A phenylalanine juts from a helix of our target, a STAS/SEC14 domain-containing protein from Polyangium, amid valines, leucines and alanines. Facing it is a 64-residue minibinder with two helices. Every structure and binding change here comes from a computer model judging predicted interfaces, and none is measured.

Here is the target: MKPREPIQFGKHTLSFEEPGIAVTVYRGPITLEDMRVLVDLPDMEEHEGQFQLALFHMQGFGGLEAAARKLGAERPRPAAVYYSAYVGANFKIRVVVSLFMRAANLLQGPKNVAGFFDDHESAKAWLIEQRRRHLEGAGDVGNKK

And the starting binder: MEELSEEELEELKEIEEEVEKALKELLELYKKEPGKGPRRYLIHLLIKIGEFLNRVIKSDKEKQ

Predicted starting complex, target first:
């Protein structure tokens, strides 16, 4: 088990919680420079490339600047399944993020699994459960749901 | 849980129409350039959804 230092990028914070969860707190819009940091982040090694766990605090989320939208949409993605929990997204943001994930899954295959939550603890519990389910089904990559 | 406002229902309809339009356009592009058409169009769709997300966020800020 290796402690990791939090990362500040722009006004946003990336931190890490057990078991291998990347936690992002958004504060304002994501600029191009912010997106460069996000797309260059290495996957967390403790999952050995099988999946990733991400938790996003959305209350301060300010959207994406135009160049950031382009870079994010065009970025290459690893093969890993991405489980993403969104905390504090209001109804409209939840709908639009869900449509984004649906479109991303058409482009990349069904590799993005999203959940929406009111608080950090419920989001984290969901991610831990997704991790558990994934590990029990290791080698059963064709099973959806 | 918030109930949908009339504005939110209209925005949801617009989003759903864009998704349906995108799916129809993907099918046409796929017929022309299998393997490439869907990718180009899907990237464009992701950019458009992100642009719409920004407008939703801006609209909420102006609603106080």
């Amino acid at each position: 088990m290796k402690p990791r230092e939090p990362i500040q990028f722009g006004k946003h914070t990336l931190s890490f919680e057990e078991p291998g969860i990347a936690v992002t707190v958004y504060r304002g819009p994501i600029t191009l420079e912010d997106m460069r940091v996000l797309v260059d982040l290495p996957d967390m090694e403790e999952h050995e490339g099988q999946f990733q766990l991400a938790l996003f605090h959305m209350q301060g989320f300010g959207g994406l600047e135009a160049a950031a939208r382009k870079l994010g949409a065009e970025r290459p993605r690893p093969a890993a399944v991405y489980y993403s929990a969104y905390v504090g997204a209001n109804f409209k943001i939840r709908v639009v993020v869900s449509l984004f994930m649906r479109a991303a899954n058409l482009l990349q295959g069904p590799k993005n699994v999203a959940g929406f939550f009111d608080d950090h603890e419920s989001a984290k519990a969901w991610l831990i459960e997704q991790r558990r389910r994934h590990l029990e089904g290791a080698g059963d990559v064709g099973n959806k749901k | 849980m918030e109930e949908l406002s009339e504005e939110e229902l209209e925005e949801l309809k617009e989003i759903e129409e864009e998704v349906e339009k995108a799916l129809k356009e993907l099918l046409e592009l796929y017929k022309k350039e299998p393997g490439k058409g869907p990718r180009r169009y899907l990237i464009h769709l992701l950019i458009k959804i992100g642009e719409f997300l920004n407008r939703v966020i801006k609209s909420d800020k102006e609603k106080q």

That phenylalanine is the target's Phe100, in a hydrophobic stretch reaching from Phe91 to Leu107. Beside it lie a second helix, carrying Ala73 and Glu74, and a loop from Phe61 to Leu64. Each trial mutates the running best binder and is compared with it.

We begin with Phe52Tyr, on the binder's second helix, where the phenylalanine rests against the target's Val96. Predicted binding is about the same, so the starting design stays. The tyrosine finds no stable partner, suggesting that this contact contributes little here.

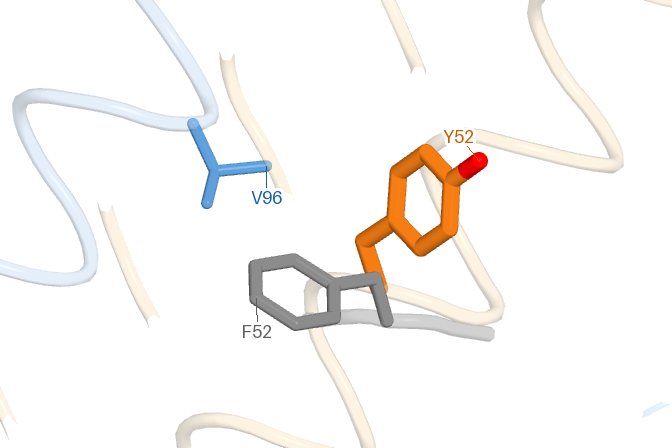
Phe52Tyr beside target Val96, with the old side chain gray, the new one orange and target residues blue. The close-ups each come from a single predicted structure, whose polar contacts are dashed; the text follows the consensus of the predictions, so the two can differ.

Earlier on that helix comes Arg39Lys, where the arginine leans on the target's Leu107. No real change in binding is predicted, and arginine stays. Lysine reaches the same leucine, probably because both side chains have long hydrocarbon stems.

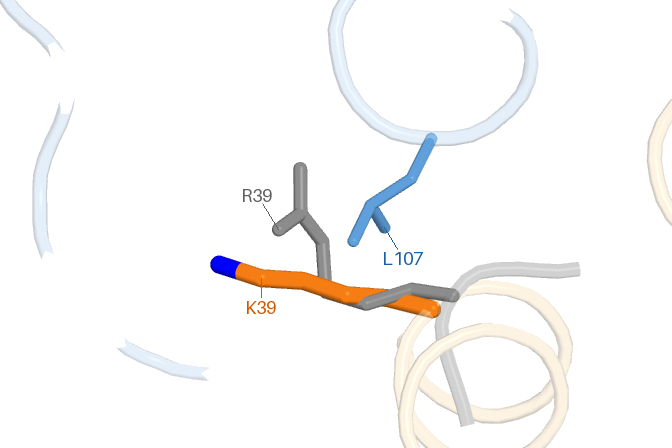
Arg39Lys with the target's Leu107.

Now take Arg39Val together with Asp60Gln. The arginine touches target Leu107, while the aspartate hydrogen-bonds to target Asn90 and forms a salt bridge with Lys92. The pair is predicted to weaken binding and is dropped. The model cannot place this variant reliably. Valine's short reach or the lost negative charge could be responsible.

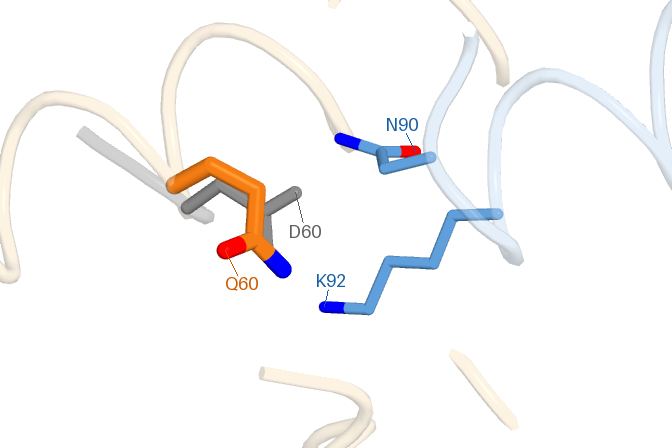
Asp60Gln with the target's Asn90 and Lys92.

On the first helix, Leu23Ile changes a residue that only grazes the target's Arg102 and Leu106. This is predicted to improve binding, giving a new running best. Isoleucine meets target Leu99, Phe100 and Ala103, and the binder's Leu27 and Tyr30 reach Leu107, though some second-helix contacts go. Moving the side chain's branch seems to seat the first helix better on the hydrophobic stretch.

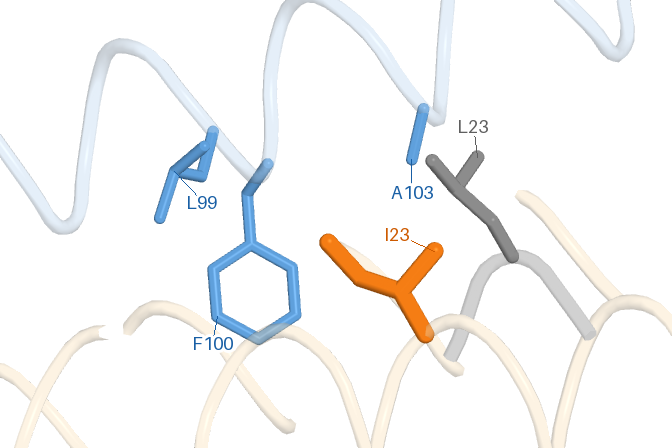
Leu23Ile with target Leu99, Phe100 and Ala103, the old binder laid onto the new pose.

Next is Leu46Ala, at a second-helix leucine now touching the target's Ala73. The variant is expected to be a stronger binder, and we keep it. Alanine holds that contact, while the binder's Leu42 regains target Leu107 and three neighbours lose it. Perhaps a small, helix-favoring residue lets the surfaces settle more comfortably.

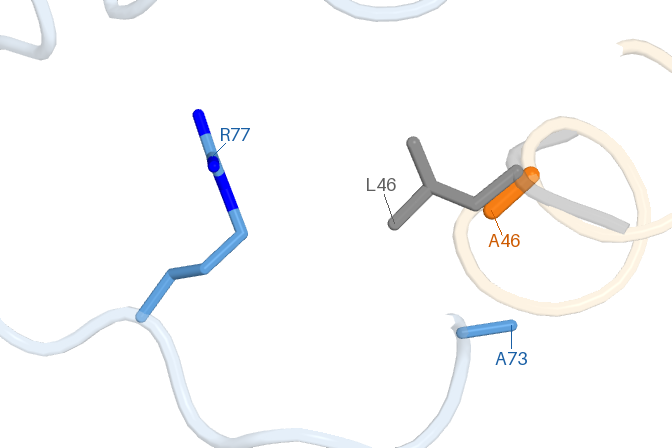
Leu46Ala with the target's Ala73 and Arg77.

Lys13Val alters a first-helix residue with no lasting target contact. Predicted binding hardly moves, and lysine stays. Valine makes no contact either, as we might expect away from the interface.

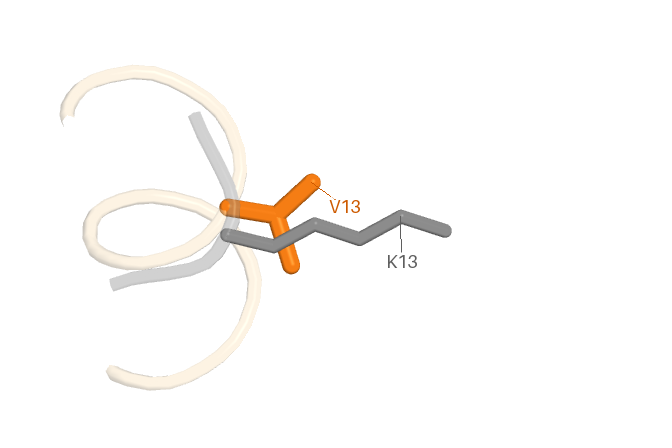
Lys13Val, with no target residue close enough to draw.

The next trial combines Pro38Leu and Lys48Ala on the second helix. The proline just brushes target Leu107, and the lysine lies against Phe100. Together they are predicted to boost binding, and both are carried forward. Leucine engages target Leu107 and Gln108, alanine keeps Phe100, and the binder's Tyr41 gains a hydrogen bond to the backbone of target Ala103. Added hydrophobic contact and less charge beside the ring are both plausible reasons, but we cannot separate them.

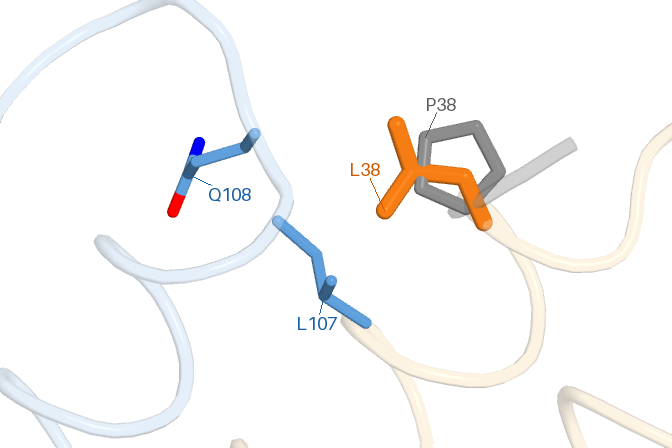
Pro38Leu with the target's Leu107 and Gln108.

Consider Glu16Tyr with Leu45Trp. The glutamate, on the first helix, touches target Val95 and Leu99, and the leucine, on the second, nestles against Phe100, Ala103 and Ala104. Binding is predicted to diminish sharply, so neither is kept. No dependable pose emerges. Either ring may crowd a surface that already fits closely.

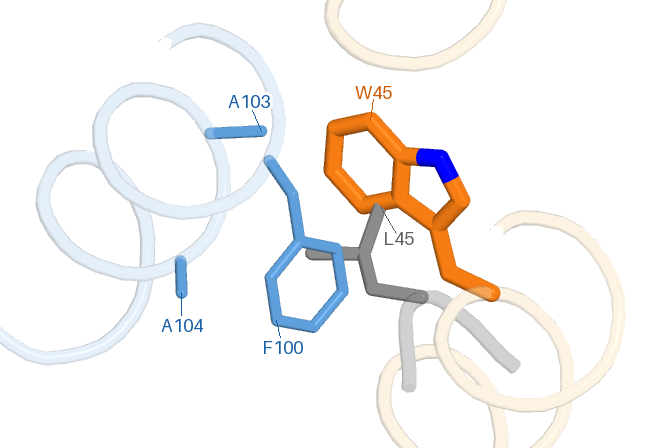
Leu45Trp with the target's Phe100, Ala103 and Ala104.

Late in the second helix, Ile57Val trims a residue lying against the target's Phe61 and Gly62. Predicted binding holds steady, and so does the running best. Valine keeps both contacts, so the extra carbon seems dispensable.

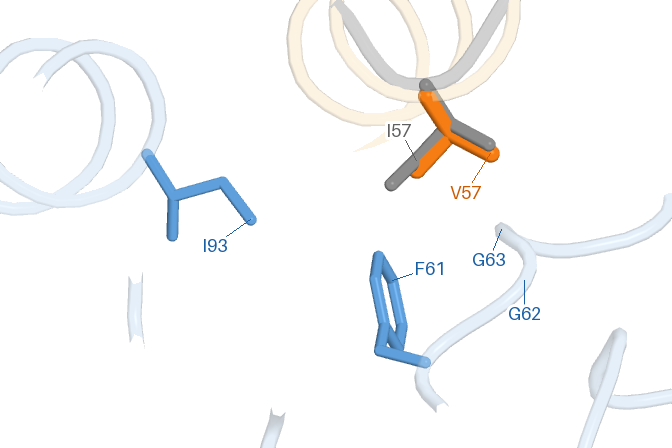
Ile57Val with the target's Phe61, Gly62, Gly63 and Ile93.

Back on the first helix, Tyr30Gln replaces a ring resting on the target's Leu107. We expect a much weaker binder from this change, and tyrosine stays. The model finds no trustworthy placement. A flexible, polar side chain may be a poor substitute for a broad ring against leucine.

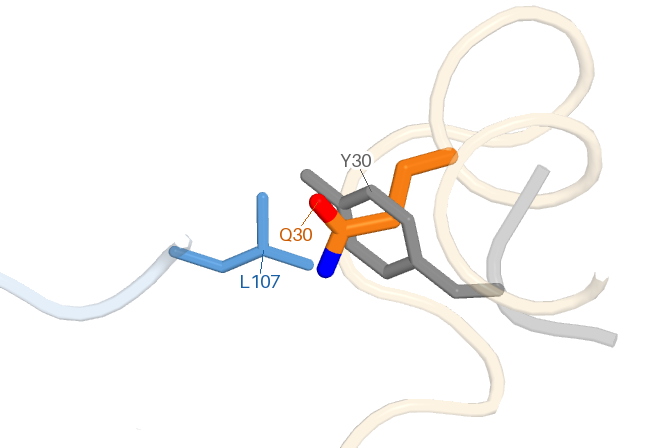
Tyr30Gln with target Leu107, the variant laid onto the earlier design's pose.

Tyr30Met puts a hydrophobic chain in place of that same ring beside target Leu107. It is predicted to impair binding severely and is discarded. Methionine still touches the leucine, but the binder's Ile23 loses target Leu99, and its Tyr41 loses both Leu107 and the backbone hydrogen bond, despite gains elsewhere. Both substitutions suggest that tyrosine's shape, beyond simple hydrophobicity, helps hold the arrangement together.

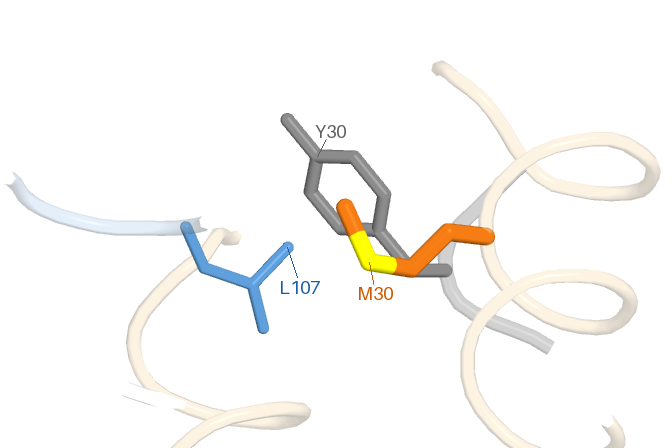
Tyr30Met with the target's Leu107.

Glu11Asp and Ile15Phe come as a pair on the first helix. Both original residues touch the target's Lys92, the glutamate forming a salt bridge. The combination is predicted to weaken binding greatly and is set aside. With no reliable pose, we can only suspect that aspartate falls short of the lysine or that phenylalanine is too bulky.

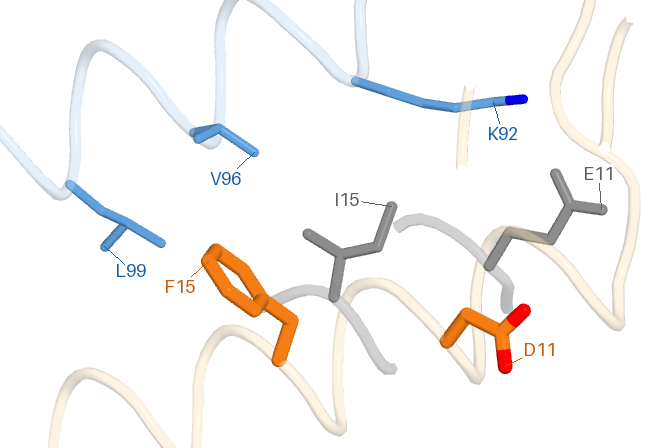
Ile15Phe and Glu11Asp with the target's Lys92, Val96 and Leu99.

With Leu42Arg, we change a second-helix residue tucked against the target's Ala104 and Gln108. This is predicted to diminish binding, so leucine remains. Arginine makes no consistent contact, probably because its charged tip suits water better than this largely nonpolar spot.

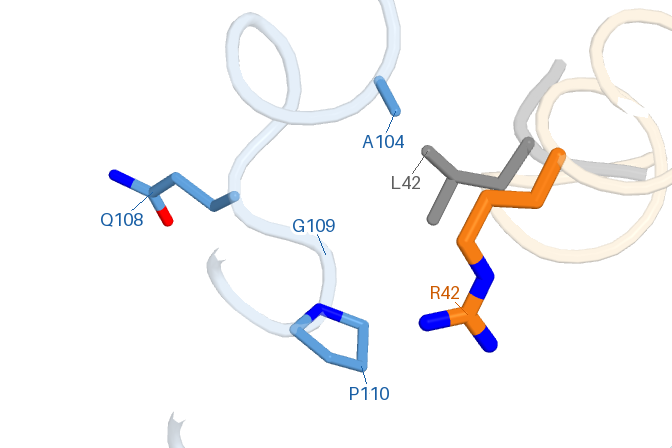
Leu42Arg with the target's Ala104, Gln108, Gly109 and Pro110.

Further along is Asn54Arg. The asparagine sits against target Gly63 and hydrogen-bonds to the backbone of Leu64. The variant is expected to be a far weaker binder and is not kept. Arginine gives up both interactions and lands near the target's Arg69, likely trading a well-placed hydrogen bond for charge repulsion.

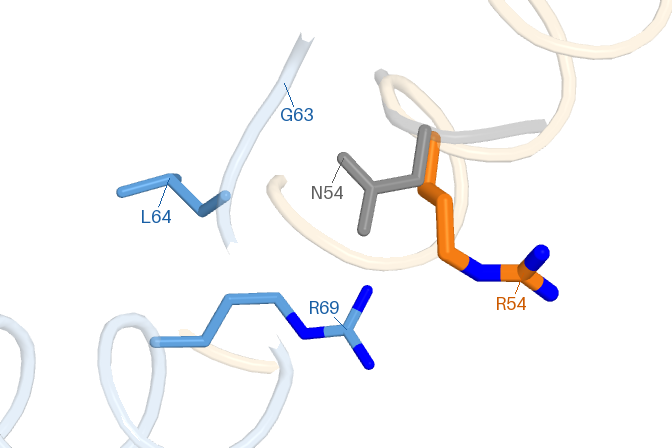
Asn54Arg with the target's Gly63, Leu64 and Arg69.

Val19Ala and Ile49Arg change one residue on each helix. The valine touches target Leu99 and Phe100, and the isoleucine touches Val97 and Phe100. These mutations are predicted to strengthen binding, and both join the running best. Each new residue keeps only Phe100. The binder's Glu20 reaches target Leu99 and its Arg39 hydrogen-bonds to the Glu74 backbone, while its Tyr41 loses its hydrogen bond. The contacts don't clearly explain the gain, and neither mutation can claim it alone.

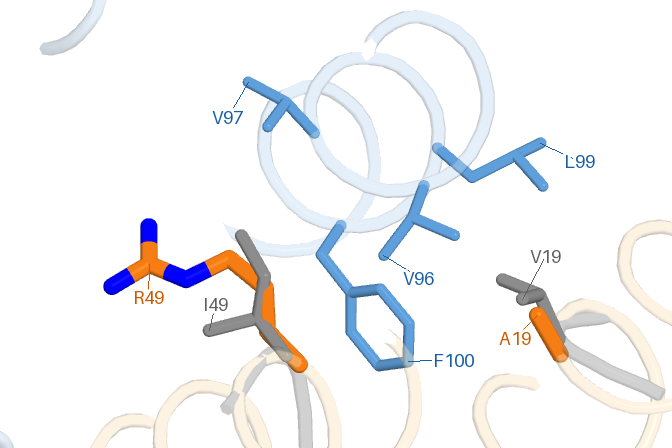
Val19Ala and Ile49Arg with the target's Val96, Val97, Leu99 and Phe100.

Then we have Gly35Glu with Leu53Met. The glycine sits in the binder's connecting loop, with no regular target partner, and the leucine meets target Phe61, Ile93 and Val96. Predicted binding is essentially unchanged, and neither is adopted. Glutamate finds no partner and methionine keeps all three, suggesting that this patch accepts another hydrophobic chain of similar size.

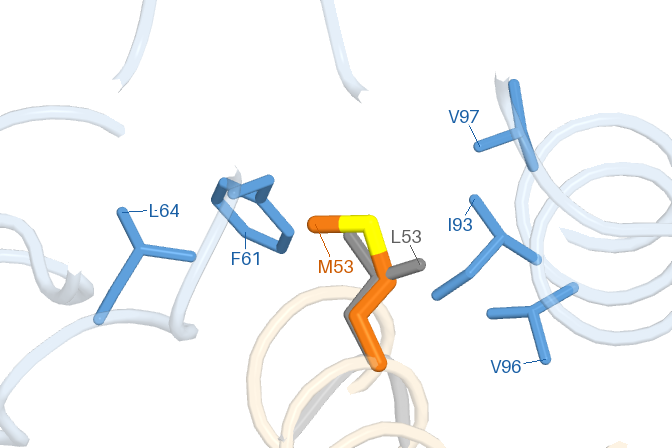
Leu53Met with the target's Phe61, Leu64, Ile93, Val96 and Val97.

Another trial pairs Ile15Leu with Ile43Ala. The binder's Ile15 now only skims target Lys92 and Val96, while its Ile43 touches Ala73 and Glu74. The predictions show no clear difference, and both isoleucines stay. Leucine engages its two neighbours more fully, but alanine keeps only Ala73, and the binder's Arg39 loses its hydrogen bond. Gains and losses may cancel.

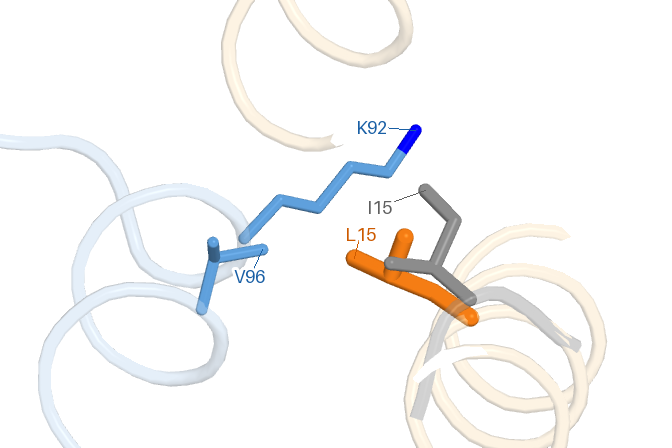
Ile15Leu with the target's Lys92 and Val96.

Ile57Val returns on the current running best, where the isoleucine still meets target Phe61 and Gly62. Again predicted binding is level, and isoleucine stays. Valine preserves both contacts, so either branched residue appears adequate.

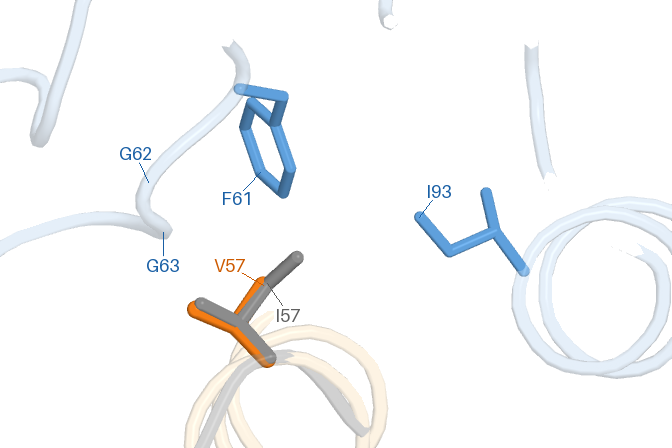
Ile57Val in this background, with the target's Phe61, Gly62, Gly63 and Ile93.

The best design overall therefore carries Val19Ala, Leu23Ile, Pro38Leu, Leu46Ala, Lys48Ala and Ile49Arg. Its interface is modelled with confidence, and it is expected to be a much stronger binder than the starting design.

Here is its sequence: MEELSEEELEELKEIEEEAEKAIKELLELYKKEPGKGLRRYLIHLAIARGEFLNRVIKSDKEKQ

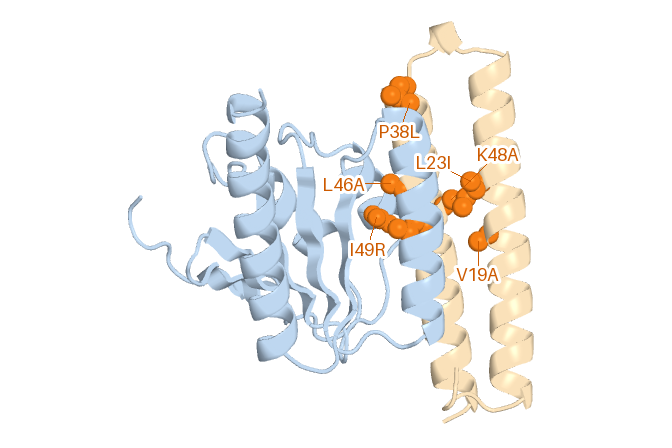
The final complex, with the target pale blue, the binder pale orange and side chains that differ from the start as orange spheres.

So what does this target want? The predictions favor close, mostly nonpolar cover from both binder helices over its stretch from Leu99 to Leu107. On the binder, that means isoleucine at 23, tyrosine at 30 and leucine at 42, with a small alanine at 46 facing target Ala73. Leu38 with Ala48, and Ala19 with Arg49, are favored as pairs. Binder positions 53 and 57 meet the target's Phe61 and appear to accept similar hydrophobic side chains.

Around that core, the predictions favor keeping the binder's Asn54 for its backbone hydrogen bond. Its Glu11 and Asp60 also seem worth keeping opposite target Lys92, though neither was changed alone. They disfavor giving up the tyrosine at binder position 30, adding large rings at 16 and 45 together, and placing arginine at 42, against a nonpolar surface, or at 54, beside the target's own positive charge.